Side-chain replacements in a minibinder against 4-hydroxybenzoyl-CoA thioesterase

Target, the thioesterase from Amorphus: MLEVQCEFQVDWSECDPATIVYNPNFYDWMERSINQLLDAAGTGIDKVLATDPDFRGVPLVKASADFHAPARFGDVLVRTCRIARLGRSSLDLEHRFFLGDTLIVEARQTRVWSGVDPDDRSRIRSRPIPDDVKSAFEADRVVRIRSITEG

Starting binder, 91 residues: GVDDDDLEEELEEHLNAFEEILRRRLRRSGLDPDDFSEKMDKTVRSYIEQLFEMWLDAVEEDPDRDSKFEGYFFSEASFENYLRLMGLDEN

Modelled complex:
């Protein structure tokens, strides 16, 4: 299964006045990991839109997280995002955040391959993951992404 | 298992979470959230209902999937992508 890893440094803008990361920022970092995962699979949103204009991304439909330890301004973290399971339309994802070798946040997400609802074009509905995309997600690959600055 | 009462409780919790996040975002942008109450409510409710429908599809597609709902969640980036891709991000 495909996995992406990215090293980044916590910036002041992600912290509360006590210099501790405000927990919703981890979900924004997970969103960046998803975009990196899609890019690594060759299925970035704009690229898929070029061949399927009804594609509507991979909305988040279920999430949970365990926050074991805080992160602070100036910490250098590694975030990982791995395909844990694929359904017909769904992607189950495993996110981890490390400070050094310490796991500080562990999260699970379910996302859905989506497109315009053919019965109501103002709405979205689940769509089957295309076979070539599914094969790319199933590849046993780890992609390491280097980030000097990421807010 | 999940029944109708449990699904309604989960939807209500997501509505509250989405609205609070949107209110904080509007305030950070210098806007009064009360000026956008009706539009915000309709947009959030429609989005949440669409997410729940897709989640129910995912549970139905894969009966071995862990269907336990462990909490509600909102992602600004995911919602912004939805607004952009549906052409709803300008008003």
């Amino acid at each position: 299964m495909l996995e992406v890893q990215c090293e980044f440094q916590v910036d002041w803008s992600e912290c509360d006045p006590a210099t501790i990361v405000y927990n919703p920022n981890f979900y924004d970092w997970m969103e960046r990991s998803i975009n990196q995962l899609l890019d690594a699979a060759g299925t970035g949103i704009d690229k898929v839109l070029a061949t399927d204009p009804d594609f509507r991304g991979v909305p988040l439909v279920k999430a949970s997280a365990d926050f074991h330890a805080p992160a602070r301004f100036g910490d250098v973290l590694v975030r990982t995002c791995r395909i844990a399971r694929l359904g017909r339309s769904s992607l189950d994802l495993e996110h981890r955040f490390f400070l050094g070798d310490t796991l500080i946040v562990e999260a699970r997400q379910t996302r859905v391959w989506s497109g315009v609802d053919p019965d109501d074009r103002s709405r979205i509905r689940s769509r089957p993951i295309p076979d070539d995309v599914k094969s790319a997600f199933e590849a046993d690959r780890v992609v390491r992404i280097r980030s000097i600055t990421e807010g | 298992g999940v029944d109708d009462d449990d699904l309604e409780e989960e939807l209500e919790e997501h509505l509250n979470a989405f609205e609070e996040i949107l209110r904080r975002r509007l305030r950070r942008s210098g806007l009064d959230p009360d000026d956008f109450s009706e539009k915000m409510d309709k947009t959030v409710r429609s989005y949440i209902e669409q997410l729940f429908e897709m989640w129910l599809d995912a549970v139905e597609e894969d009966p071995d999937r862990d269907s336990k709902f462990e909490g509600y969640f909102f992602s600004e980036a995911s919602f912004e992508n939805y607004l952009r891709l549906m052409g709803l991000d300008e008003n």

The site on the target combines nonpolar residues (Pro59, Val61, Val112, Ile124) with basic ones (Lys62, Arg85, Arg123, Arg125) and a helix bearing Tyr27, Asp28 and Glu31. The binder meets it with helix 2, helix 3 and the loop between them. All structures and outcomes here are model predictions, not experimental results. Each step modifies the parent sequence, meaning the best design so far.

Step 1. Q50A and A58Y alter helix 2. Binder Gln50 rests against target Arg123 and Ile124 and hydrogen-bonds to the Ile124 backbone, while Ala58 grazes target Ser90. The predicted effect on binding is detrimental, and the pair is dropped. Ala50 keeps only the Ile124 packing. Tyr58 hydrogen-bonds to target Asp92, which loses its salt bridge to binder Arg65. Either lost polar interaction could contribute.

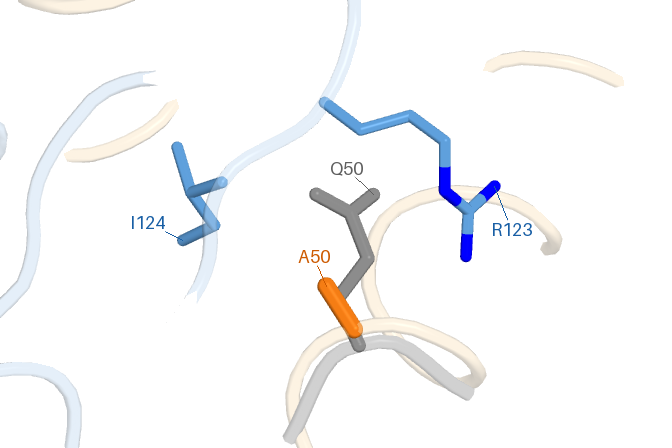
Q50A beside target Arg123 and Ile124, with the old side chain gray, the new one orange and target residues blue. These views use one predicted model apiece and draw its polar contacts as dashes; the description keeps to bonds found in a majority of the models.

Step 2. Q50E changes the same glutamine, and Y82F removes the hydroxyl from a helix 3 tyrosine that lies against target Ile124. The computed verdict is that binding worsens, so the parent sequence stands. The variant cannot be placed reliably on the target. Glutamate lacks the amide hydrogen-bond donor of glutamine, a possible cause that cannot be separated from Y82F.

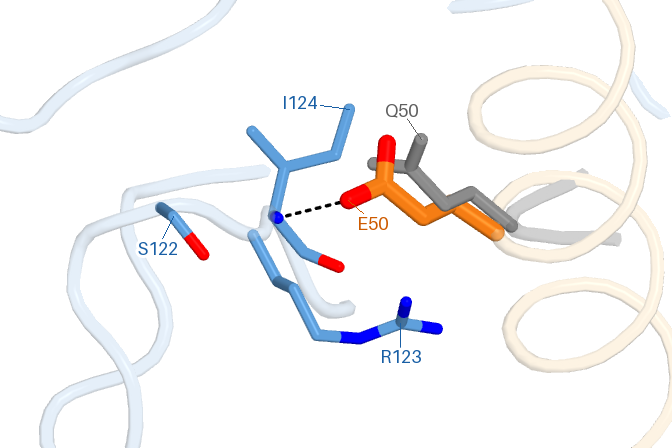
Q50E with target Ser122, Arg123 and Ile124.

Step 3. L51E replaces a helix 2 leucine in contact with target Val61. Benchmarked against the parent sequence, the variant ranks far lower for predicted binding and is discarded. No dependable bound structure emerges. The likely reason is the cost of moving a carboxylate out of water and against a nonpolar surface.

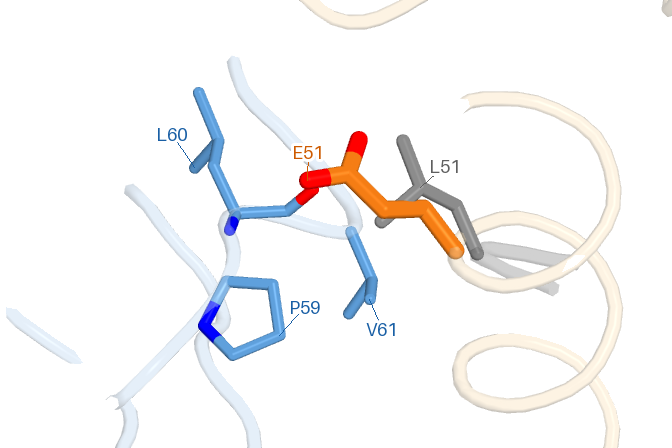
L51E with target Pro59, Leu60 and Val61.

Step 4. E70D shortens a loop glutamate that skims target Lys62 and Ser64, and E76P replaces a helix 3 glutamate close to target Asp28. The modelled effect on binding is favorable, and both are carried forward. Asp70 only brushes target Lys62, Pro76 has no lasting contact, and binder Leu51 now reaches target Pro59. Relief of repulsion from Asp28 is a plausible explanation, although neither replacement is tested alone.

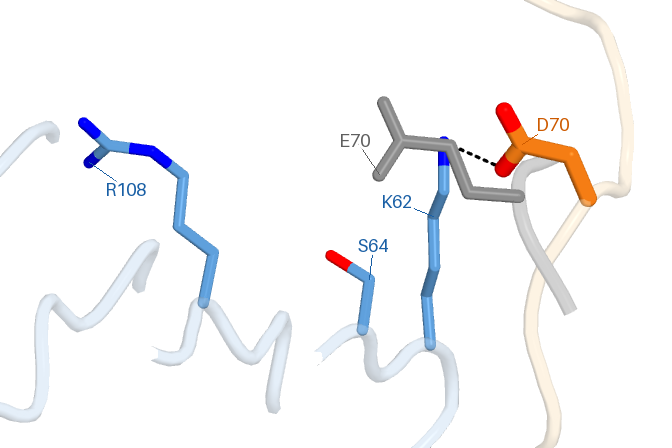
E70D with target Lys62, Ser64 and Arg108.

Step 5. Y47N in helix 2 and Y72L in the loop remove tyrosines in marginal contact with target Pro59 and Lys62, respectively. The verdict on predicted binding is a large decline, and neither is kept. The bound arrangement is uncertain, and such faint contacts do not explain the loss. One or both rings may help support the binder's own fold.

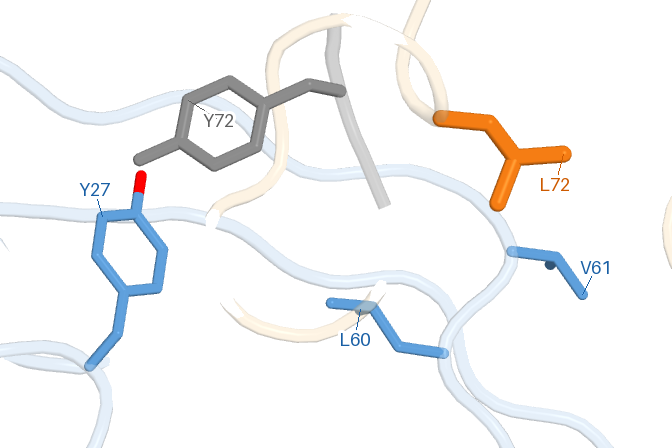
Y72L with target Tyr27, Leu60 and Val61.

Step 6. K68T, G71L and F73M change loop residues that, in the parent sequence, only graze target Lys62, Ala63 and Leu60, respectively. Against that parent, the variant ranks higher for predicted binding and takes its place. Thr68 forms a backbone hydrogen bond with target Lys62, Leu71 covers target Val61, and Met73 meets target Pro24 and Tyr27. Binder Asp66 also gains a salt bridge to Lys62, and Asp70 pairs backbone to backbone with target Ala63. Together the replacements appear to seat the loop along the target strand.

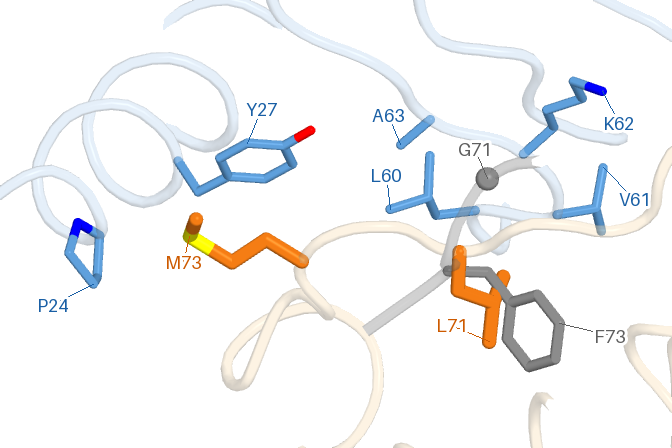
F73M and G71L, with the old binder laid onto the new pose, beside target Pro24, Tyr27, Leu60, Val61, Lys62 and Ala63.

Step 7. W55V, D66I and S75N come together. Trp55 of helix 2 lies across target Val61, Lys62 and Thr110. In the loop, Asp66 pairs with target Lys62 and Ser75 hydrogen-bonds to target Glu31. The expected effect on binding is strongly detrimental, and the set is rejected. Val55 reaches only Val61, Ile66 has no stable partner, and Asn75 shifts to target Leu60. The smaller packing surface and the lost charge pair may both matter.

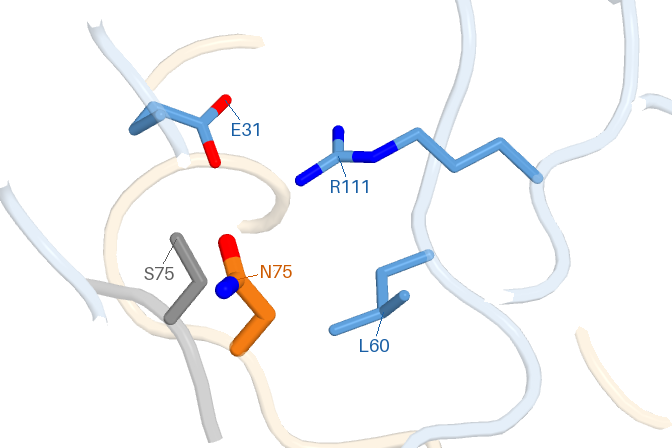
S75N with target Glu31, Leu60 and Arg111.

Step 8. L71E replaces the loop leucine resting on target Val61. The computed binding verdict is much worse, so leucine stays. Glu71 finds no steady contact, and the backbone bond between binder Asp70 and target Ala63 disappears. This single replacement suggests that nonpolar contact at position 71 helps hold the neighboring backbone against the target.

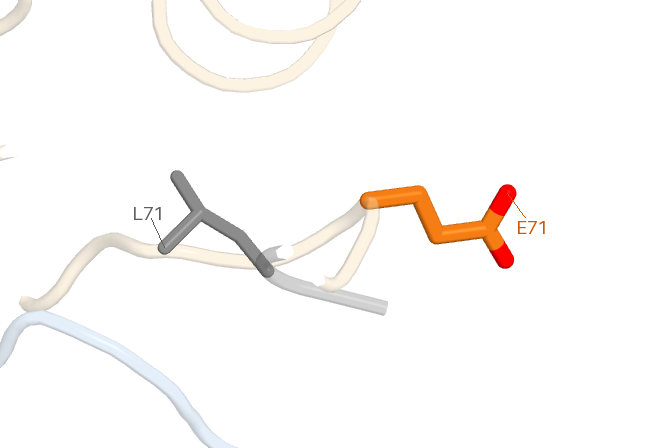
L71E, with the old binder laid onto the new pose and no target residue near enough to draw.

Step 9. R25Y changes a helix 1 arginine that has no persistent contact with the target. Compared with the parent sequence, the variant ranks higher for modelled binding and is adopted. Tyr25 likewise stays out of the interface. Elsewhere, binder Ser75 trades its hydrogen bond to target Glu31 for one to Asp28 and settles against target Tyr27. The contacts do not clearly explain the gain, which may arise indirectly through the fold.

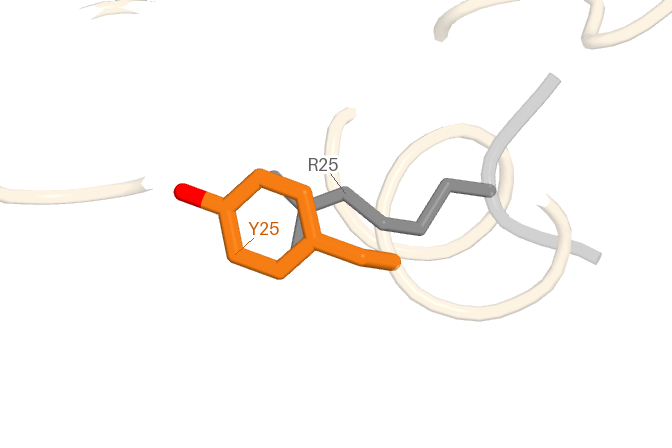
R25Y, with no target residue close enough to be shown.

Step 10. M54T is combined with L71W. Met54 of helix 2 nestles among target Pro59, Val112, Ile124, Arg125 and Ser126, and loop Leu71 sits on target Val61. The predicted effect on binding is severely detrimental, and both are discarded. No trustworthy pose is available. Short, branched threonine may fail to fill the methionine's space, or tryptophan may be too bulky for the leucine's.

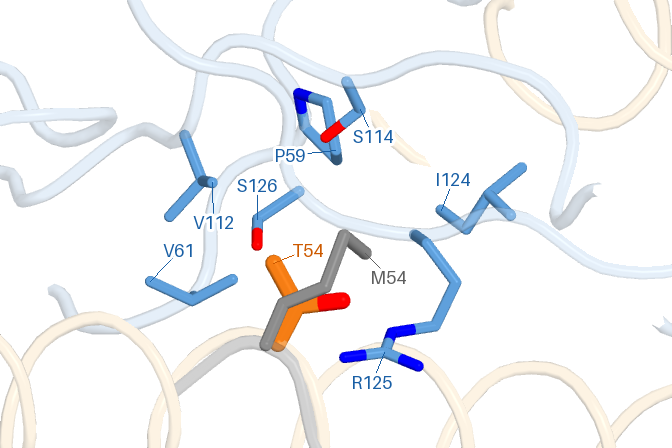
M54T with target Pro59, Val61, Val112, Ser114, Ile124, Arg125 and Ser126.

Step 11. Q50L and E53Q alter helix 2, where Gln50 engages target Arg123 and Ile124, and Glu53 forms a salt bridge with Arg123. The modelled verdict is that binding worsens greatly, leaving the parent sequence unchanged. Leu50 touches Ile124, but its side chain cannot hydrogen-bond, and Gln53 holds no regular contact. Nonpolar packing alone seems a poor substitute for polar pairing here.

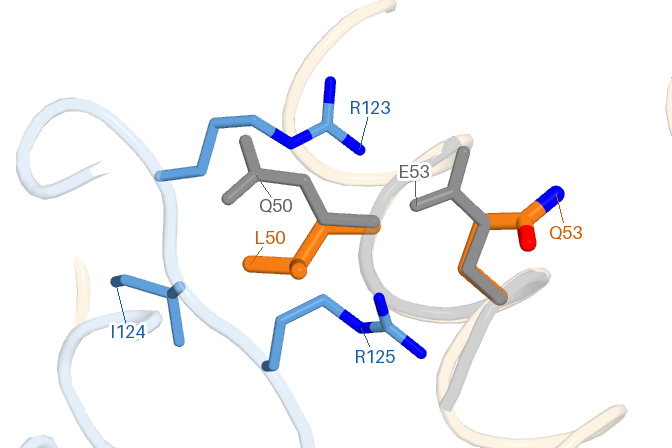
Q50L and E53Q with target Arg123, Ile124 and Arg125.

Step 12. Q50S and Y82S shrink two binder side chains that both press against target Ile124. Benchmarked against the parent sequence, the variant ranks far lower for computed binding and is set aside. Ser50 retains the hydrogen bond to the Ile124 backbone but loses the packing, and Ser82 merely skims target Pro59. The hydrogen bond is apparently insufficient once the surrounding bulk is gone.

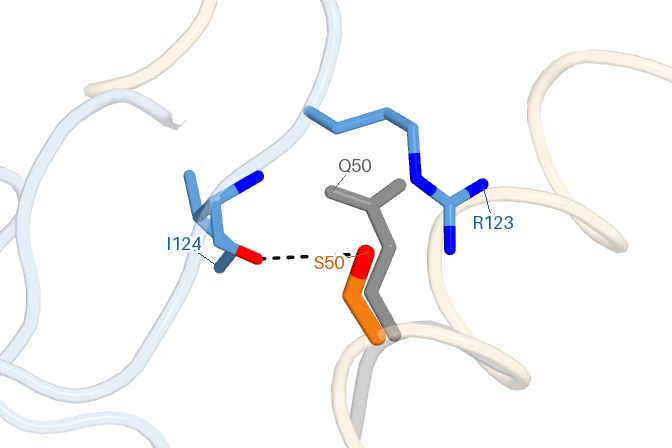
Q50S with target Arg123 and Ile124.

Step 13. E53R reverses the charge paired with target Arg123, while Y82F again changes the ring beside target Ile124. The expected effect on binding is detrimental, and the pair is not kept. Phe82 preserves the Ile124 contact, whereas Arg53 has no stable partner. The missing salt bridge is a reasonable suspect, but Y82F also appears in the unfavorable step 2 and cannot be cleared.

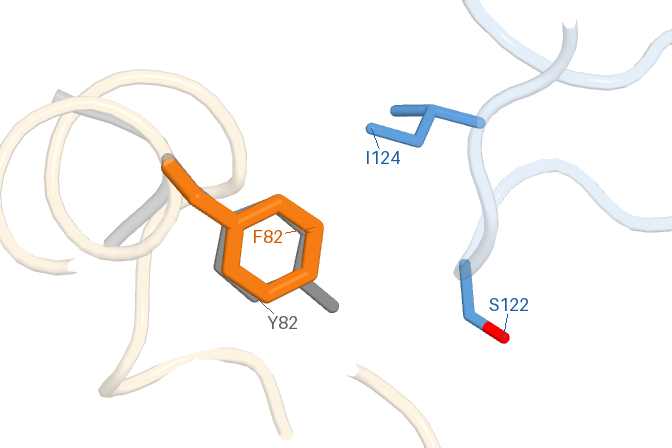
Y82F with target Ser122 and Ile124.

Step 14. E53R returns with L71N and L85G. Binder Glu53 pairs with target Arg123, Leu71 covers target Val61, and Leu85 of helix 3 leans on target Ile45 and Arg56. The predicted binding verdict is far worse, and all three are dropped. Arg53 and Asn71 make no lasting contact, and Gly85 scarcely reaches Arg56. Weakening three separate parts of the interface probably accounts for the size of the loss.

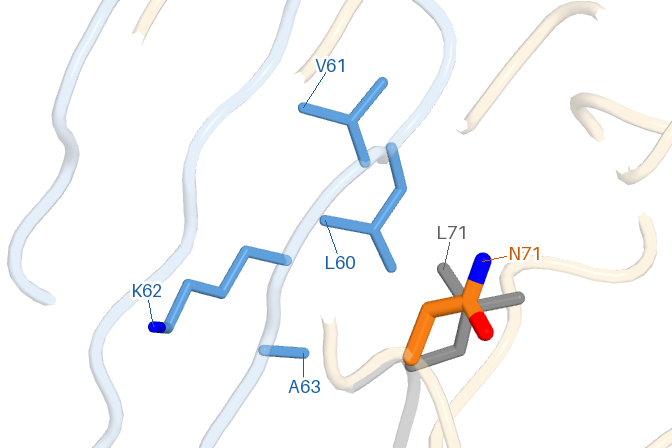
L71N with target Leu60, Val61, Lys62 and Ala63.

Step 15. D57N is paired with A77D. Asp57 of helix 2 forms a salt bridge with target Arg125 and a hydrogen bond with Ser126, while Ala77 of helix 3 abuts target Glu31. Relative to the parent sequence, the variant ranks far lower for predicted binding and is rejected. Asn57 keeps the hydrogen bond without the salt bridge, and Asp77 places an acid against Glu31. Lost attraction, added repulsion or both may be responsible.

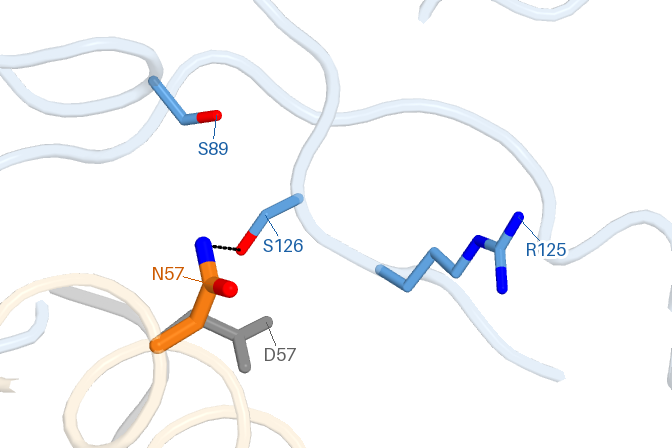
D57N with target Ser89, Arg125 and Ser126.

Step 16. L56I changes a helix 2 residue with no steady target contact, and Y72G removes a loop ring that now lies against target Tyr27, Ala63, Ser64 and Ala65. The computed effect on binding is favorable, and both enter the parent sequence. Ile56 remains out of contact, and Gly72 only grazes Ala63, so the contacts do not explain the gain. Glycine may ease the loop's conformation, or isoleucine may improve internal packing.

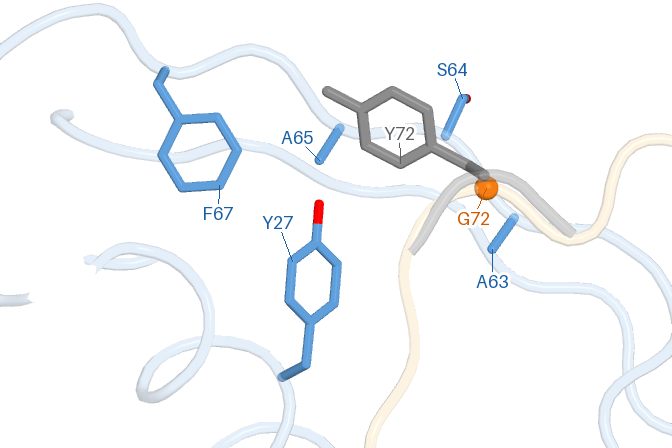
Y72G with target Tyr27, Ala63, Ser64, Ala65 and Phe67.

Step 17. L71I and G72N alter adjacent loop residues, the leucine on target Val61 and the glycine lightly touching target Ala63. The modelled binding verdict is much worse, and the parent sequence is retained. Ile71 only brushes target Leu60 and Val61, and Asn72 adds no firm contact. Branching nearer the backbone may spoil the fit at position 71, although the loss of glycine could also contribute.

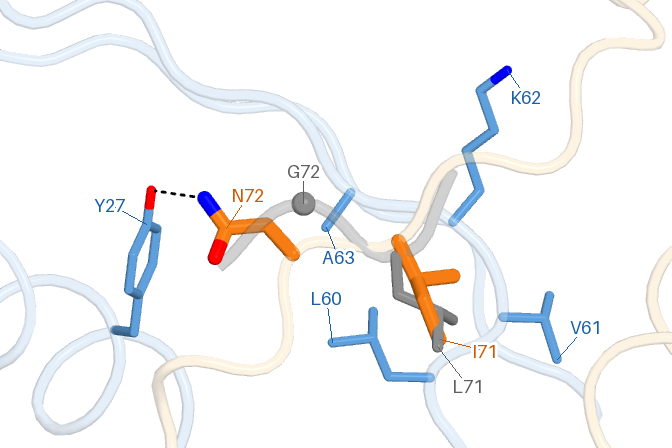
L71I and G72N with target Tyr27, Leu60, Val61, Lys62 and Ala63.

The best design overall comes from step 16 and carries R25Y, L56I, K68T, E70D, G71L, Y72G, F73M and E76P. It ranks far above the starting binder for predicted binding, and its interface is modelled with confidence.

Final binder: GVDDDDLEEELEEHLNAFEEILRRYLRRSGLDPDDFSEKMDKTVRSYIEQLFEMWIDAVEEDPDRDSTFDLGMFSPASFENYLRLMGLDEN

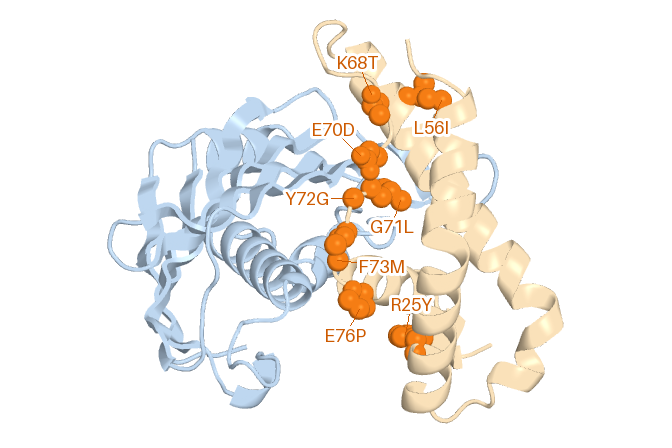
The whole final complex, with the target pale blue, the binder pale orange and side chains that differ from the start as orange spheres.

For this target, the predictions favor a nonpolar center bordered by matched polar groups. The clearest evidence is for leucine at binder positions 51 and 71, both against target Val61, where glutamate at either is enough to lower predicted binding sharply. Combined replacements also support keeping large side chains at binder Met54, Trp55, Tyr82 and Leu85, and keeping Gln50, which offers target Ile124 both packing and a hydrogen bond.

Around this center, the predictions favor acids near the target's basic residues: binder Glu53 by Arg123, Asp66 by Lys62, and Asp57 by Arg125 and Ser126, although the Arg125 salt bridge is absent from the final model. They also favor a binder loop that follows target Lys62 and Ala63 through backbone hydrogen bonds, and uncharged residues at binder positions 76 and 77, near target Asp28 and Glu31. They disfavor placing charge against Val61, shrinking the main packing side chains, and bringing like charges together across the interface.